User: The target is phosphoglycolate phosphatase from Photobacterium rosenbergii.

Target sequence: MYLETAEIGYAENHLYAGIRESLDKLKQQGKYRMGVCTSKRADFACQILALFDLHEHFDFVDGGDVGIEKWQQLQVLKEKGVITEKSLMIGDRYVDLTAAHRNGLQSTGVLWGYGSRAELEQHSPRFLFSEPSEMTQI

Starting nanobody: QVQLAESGGGLVQPGGSLRLSCSASGGIFSIYNMGWYRQAPGKQRELVASIFARGRGYTNYADSVKGRFTISRDNVEKRVYLEMNNLKPEDTAVYYCNAWRTLRDYWGQGTQVTVSS

Folding the sequences together gives this model.
Amino acid sequence: MYLETAEIGYAENHLYAGIRESLDKLKQQGKYRMGVCTSKRADFACQILALFDLHEHFDFVDGGDVGIEKWQQLQVLKEKGVITEKSLMIGDRYVDLTAAHRNGLQSTGVLWGYGSRAELEQHSPRFLFSEPSEMTQI
Amino acid sequence: QVQLAESGGGLVQPGGSLRLSCSASGGIFSIYNMGWYRQAPGKQRELVASIFARGRGYTNYADSVKGRFTISRDNVEKRVYLEMNNLKPEDTAVYYCNAWRTLRDYWGQGTQVTVSS
């Protein structure tokens, strides 16, 4: 199961370079079930995915709410059997990595979003990707 | 606050079929993930099937029911269903409807399913 924040795909109504191609390839490969775990509201996240024609790439969208932290979202997903310790959390900020590790998941940091290499490396991601195409090679 | 009511339980012979229904009231049904759990006497409550509210409607099943049970939902009627086919004596349990999202978790009263000759 791939989990990702919505923030690794886009900024300001614009997809990051290579994201569409990589998500298309992941969908074609069919190797992983894919989901979105975002701190934003799920209805807003779904609207953005639809705008970019990516709605069909994700099996589920889990959104945040006031007072809900990422590690709690992952904890409930794990308790409900949606994700396991074999799941990989992909994010662009350290909170994505620590939330994953707190739940016994492995993590990946991505360098094309908002977090720096220094921020992400401090939290021991299993992978650190510099280009979206690297998501298709694991 | 979400309130859940199950129906469709009963006594059925091995190899038979049942359809459980769960109606929801209160709250916004379309934002809640739905599931069915079961609890046999002397055992822990266990997940049977779940279905997500958002995305492609991801479904998950316990290994023991894969290929025999199907979960579905109707957001207009505010219902979730469990179609149970090829029932076995080990499926005997109280079945509970569940509505959930992070920090929100609601349960029905349960409906008895008994598979016996």

Structures and binding outcomes here are all computed predictions, not measurements. With each chain numbered sequentially, what does the binder edit L103D do?

Model: It is predicted to impair binding. The leucine only grazes the target. The aspartate rests against target I68 but sits near target D65, so repulsion between like charges is a likely cause. Binder T102 also loses target Q72.

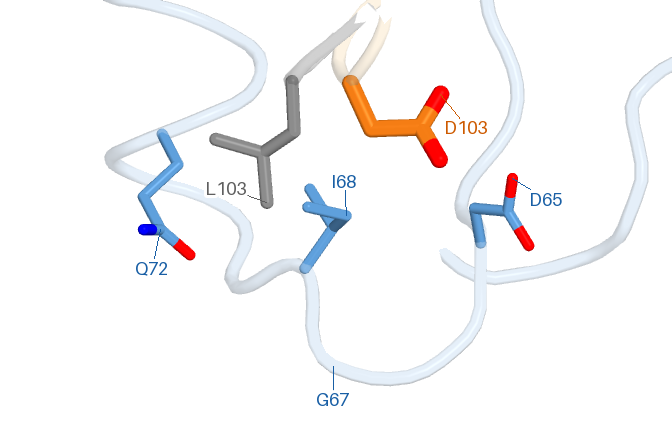
L103D near target D65 and I68, with the old side chain gray, the new one orange and target residues blue. Throughout, dashed lines are the polar contacts of just the one model drawn; the description keeps to bonds found in a majority of the models.

User: What about R56H with N98Y?

Model: The pair scores far below the starting design, which remains the incumbent. Binder R56, in CDR2, had a salt bridge to target D59 and hydrogen bonds to the nearby backbone, while N98, in CDR3, bonded to target K80. The variant has no reliably modelled placement, so contacts cannot explain the loss or assign it to either edit.

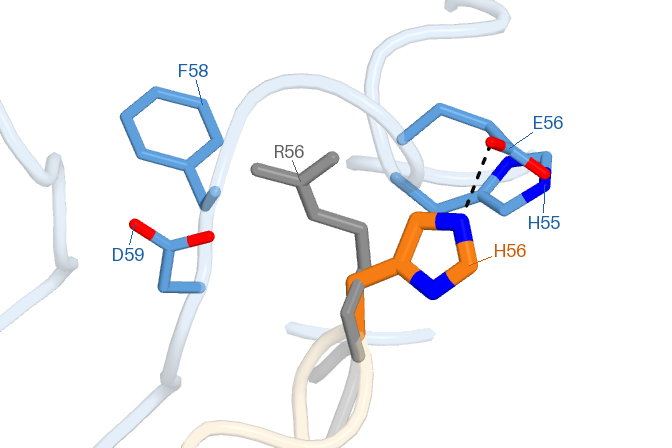
R56H beside target E56, F58 and D59.

User: And T102Y in CDR3?

Model: This is a poorer predicted binder. Threonine lies against target I68, Q72 and Q73, whereas tyrosine lies along the target's G63 to I68 loop and bonds to the G64 backbone. Fitting the ring may disturb its neighbours: binder R101 loses its salt bridge to target D65, and W100 loses target V82.

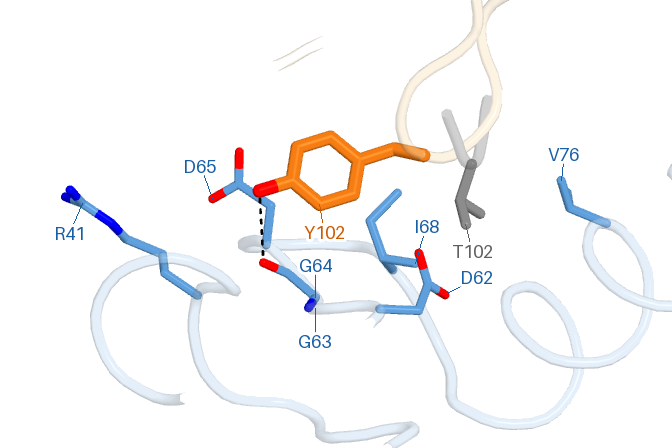
T102Y with target G63, G64, D65 and I68.

User: How does R54S fare in CDR2?

Model: Predicted binding is about unchanged, and the incumbent stays. Serine gives up arginine's contacts with target helix residues A42, D43 and C46, but still touches V61 and bonds to its backbone. New hydrogen bonds elsewhere, including binder Y37 to target K80, may compensate.

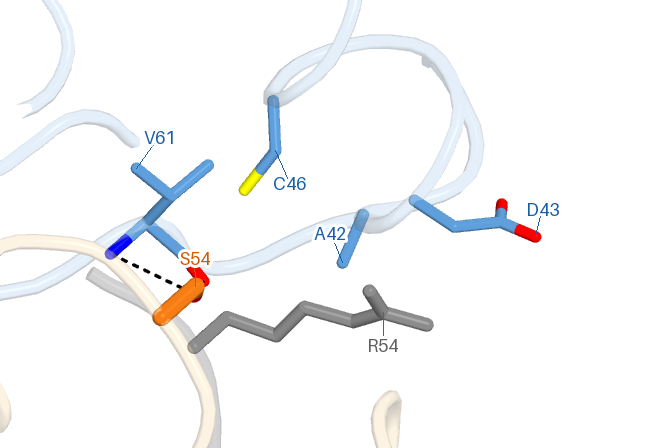
R54S with target A42, D43, C46 and V61.

User: What happens with R54Y and T102N together?

Model: They are predicted to improve binding, and both enter the incumbent. Binder Y54 keeps arginine's contacts with the target helix and its backbone bond to V61. N102 still touches target I68 but trades Q72 and Q73 for a hydrogen bond to the G63 backbone, a natural partner for a short amide. This trial alone cannot divide the credit.

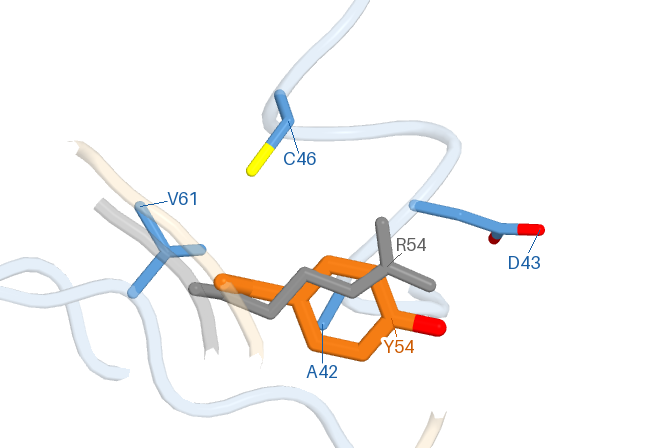
R54Y against target A42, D43, C46 and V61.

User: On that background, what do G57D and Y58F do?

Model: They score level with the incumbent and are not kept. Binder position 57 has no lasting contact as glycine or aspartate. At 58, phenylalanine retains target D59 and adds F60, suggesting that the ring can serve without its hydroxyl here.

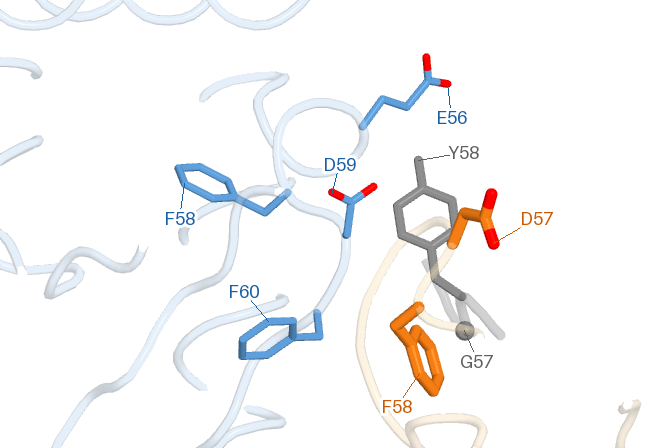
G57D and Y58F near target D59 and F60.

User: And T59R?

Model: It makes no clear difference to predicted binding, so threonine stays. Threonine only brushes target R33, and arginine finds no stable partner, so this position seems peripheral.

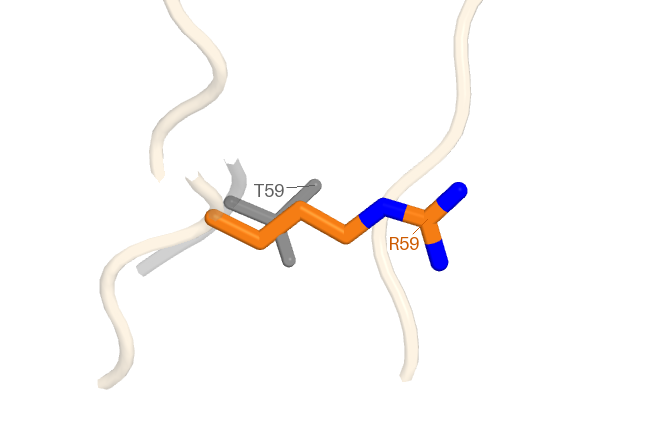
T59R, with no target residue near enough to draw.

User: What comes of R56N plus W100M?

Model: A large predicted loss. Binder N56 keeps target E56 and adds bonds to the target backbone. M100, however, reaches only target V76, where tryptophan also covered L77 and K80. CDR3 further loses its links to target D65 and G63, despite new framework contacts with K80. Removing the broad ring is a plausible cause, though the edits are not separated.

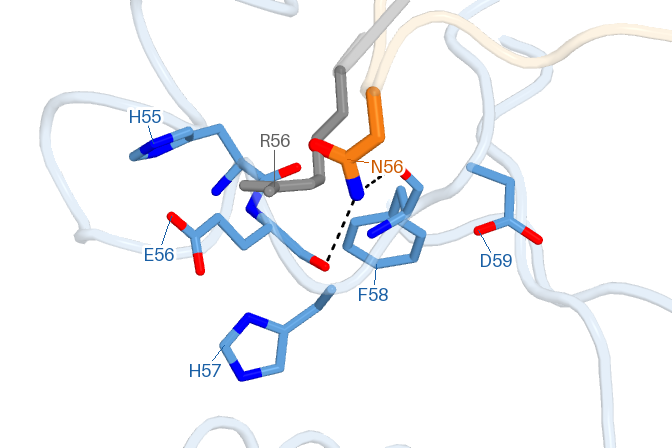
R56N beside target E56, F58 and D59.

User: How does N98E compare?

Model: It scores about the same and is not adopted. The hydrogen bond to target K80 becomes a salt bridge, but binder W100 loses target L77 and N102 loses its bond to target G63. These changes may cancel.

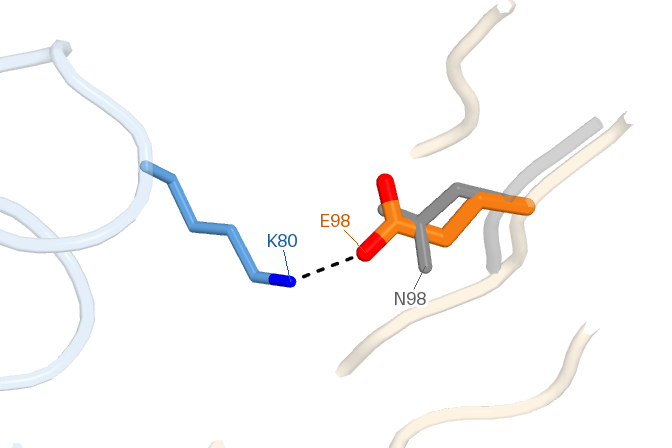
N98E with target K80.

User: What about R56Q?

Model: This variant is predicted to bind better and becomes the incumbent. In the preceding one, arginine merely rests on target E56. Glutamine keeps that contact, touches target H55 and bonds to its backbone, while its own backbone pairs with target F58 and D59. The shorter, neutral side chain may help CDR2 settle along this stretch.

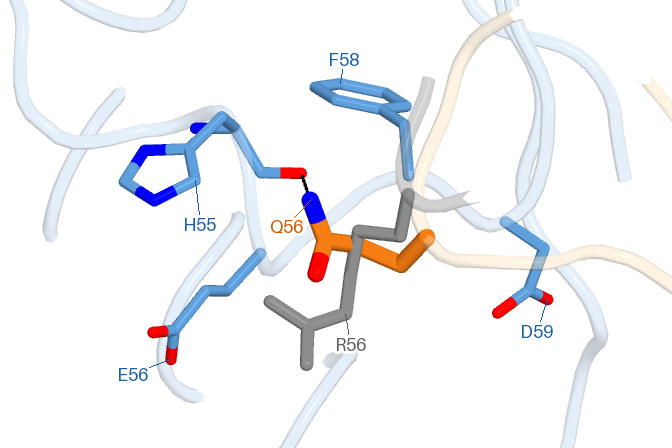
R56Q with target H55, E56, F58 and D59.

User: And the reversal N102T?

Model: It scores below the incumbent, so asparagine stays. Threonine regains target Q72 and Q73 but gives up the bond to the G63 backbone. Binder Y58 also loses its bond to target V82, and L103 leaves target I68. This isolates a predicted benefit of N102, probably from anchoring CDR3 to the target loop.

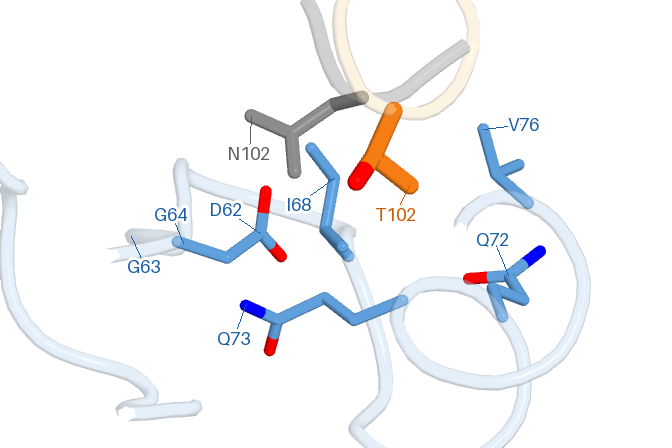
N102T among target G63, I68, Q72 and Q73.

User: What does F52M do in CDR2?

Model: It brings a predicted gain and is carried forward. Phenylalanine touches target F60, V61, D62, L77 and V82, while methionine retains just F60 and V82. Binder Q56 also stops resting against target H55. The contacts do not explain the gain, although a flexible chain may fit this hydrophobic patch with less strain.

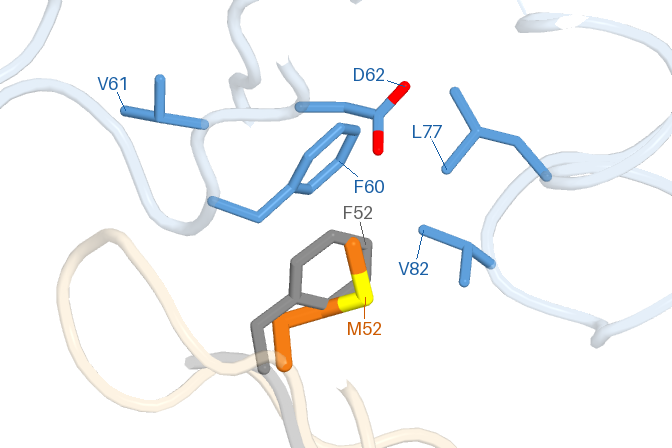
F52M with target F60, V61, D62, L77 and V82.

User: How about R101G?

Model: The design is predicted to bind worse. Glycine removes the salt bridge to target D65 and offers nothing in its place, and binder R104 loses its own bridge to that aspartate. N102 also lets go of target G63. Lost charge pairing and a looser CDR3 could both contribute.

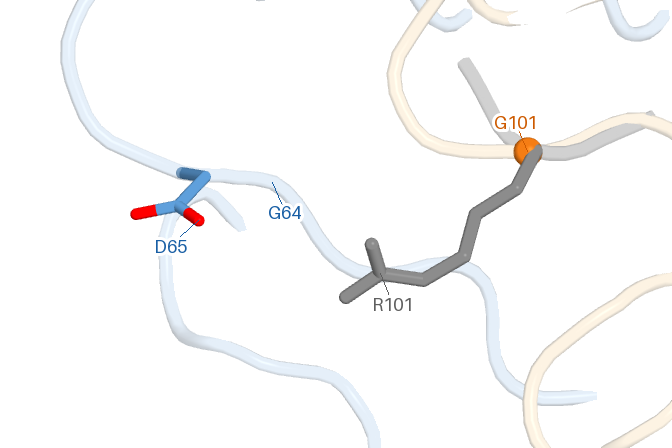
R101G near target G64 and D65.

User: What if Q56R restores the arginine?

Model: Predicted binding holds roughly steady, and glutamine stays. Arginine bonds to the backbone of target E56 instead of H55 and loses the backbone pairing with F58, but forms a salt bridge with D59. Glutamine's earlier advantage thus seems to depend on context, as it is not evident with binder M52 present.

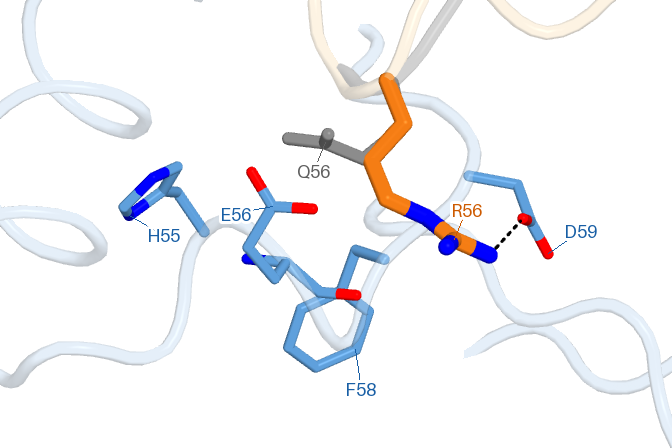
Q56R beside target H55, E56, F58 and D59.

User: And G57H?

Model: It scores on a par with the incumbent and is not kept. Both residues only skim target D59. Binder Y58 loses its contact with target M1 and its bond to V82, apparently at little cost.

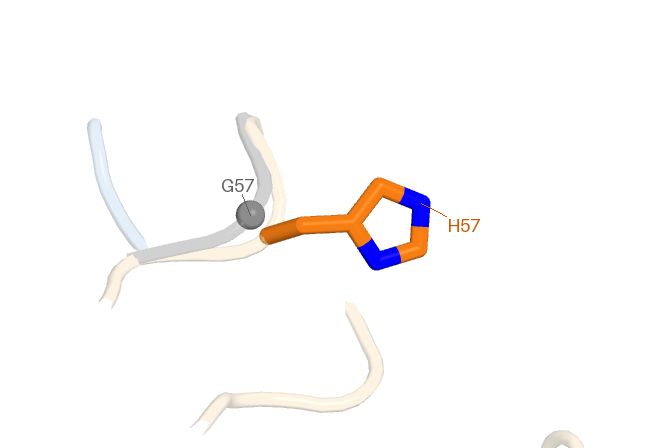
G57H, with no target residue close enough to show.

User: What do W100Y and N102F do together?

Model: They make a much poorer predicted binder. The smaller Y100 holds target V76 and K80 but misses L77 and V82. F102 lies against target G64, D65 and I68, yet its ring cannot replace the hydrogen bond to G63. Binder R101 and R104 both lose their bridges to target D65. Either edit, or both, could be responsible.

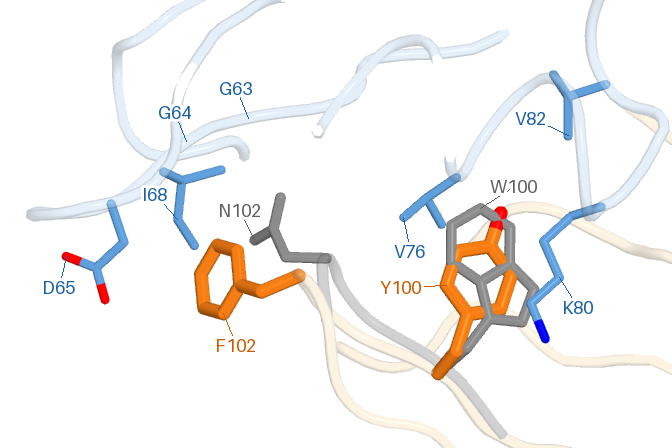
W100Y and N102F with target G63, D65, I68, V76, K80 and V82.

User: What about N33L in CDR1?

Model: It is predicted to impair binding sharply. Asparagine has only a glancing contact with target D62, whereas leucine leans on target K80, which also gains contacts with binder Y37, L47 and S50. Meanwhile W100 loses target L77 and V82, and Y58 loses its bond to target V82. The interface seems to shift around the lysine at the expense of hydrophobic packing.

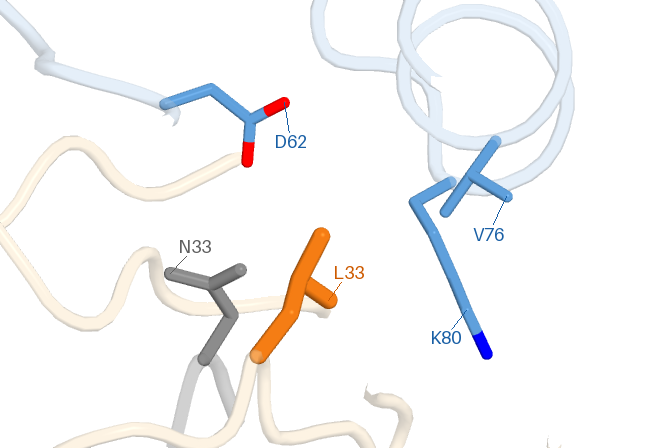
N33L near target D62, V76 and K80.

User: And Y54L with G55R?

Model: These score far below the incumbent. Leucine touches target F60 and V61 but loses tyrosine's helix contacts and the backbone bond to V61. Arginine reaches target H55, where glycine lightly bordered target F58 to V61. Binder Q56 and Y58 both lose their backbone pairing with target D59. Since serine was tolerated at 54 earlier, replacing the glycine may be what distorts CDR2, but no trial isolates it.

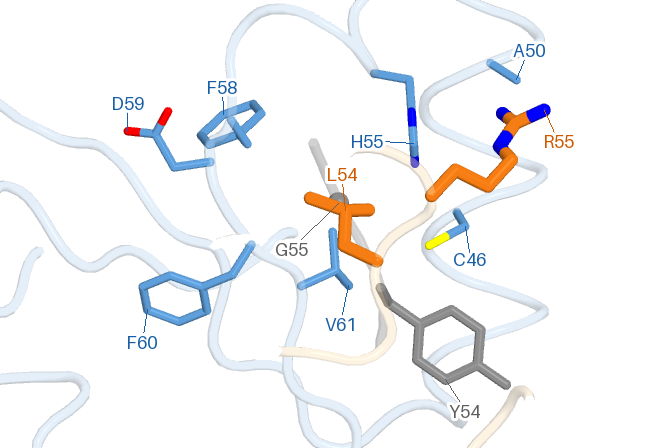
Y54L and G55R with target C46, H55, D59, F60 and V61.

User: Which design is best overall?

Model: The incumbent carrying F52M, R54Y, R56Q and T102N. It is predicted to bind far better than the start, with a confidently modelled interface.

Final sequence: QVQLAESGGGLVQPGGSLRLSCSASGGIFSIYNMGWYRQAPGKQRELVASIMAYGQGYTNYADSVKGRFTISRDNVEKRVYLEMNNLKPEDTAVYYCNAWRNLRDYWGQGTQVTVSS

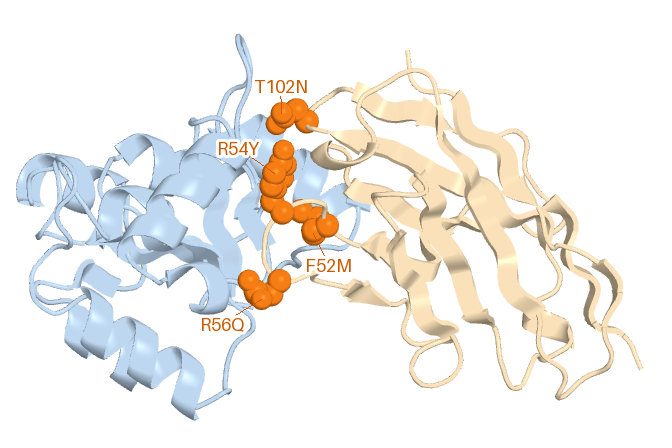
The final complex, with the target pale blue, the binder pale orange and side chains that differ from the start as orange spheres.

User: What does this target want from a binder?

Model: The predictions favor a CDR2 that pairs its backbone with target F58, D59 and V61. Binder M52 and an aromatic residue at 58 cover target F60 and V82. Y54 meets the helix around target D43, though that position tolerates some variety, and either glutamine or arginine serves at 56 alongside M52.

In CDR3, they favor tryptophan at 100 across target V76, L77, K80 and V82, and a small amide at 102 bonding to the target G63 backbone. Complementary charges surround these: binder R101 and R104 face target D65, and binder D105 faces target K80.

They disfavor an acid near target D65, removing binder R101, a bulky ring at 102 and leucine at 33. Shrinking W100 or replacing G55 also looks risky, though that evidence comes from paired edits. The edits tried at binder positions 57 and 59 offer no predicted benefit.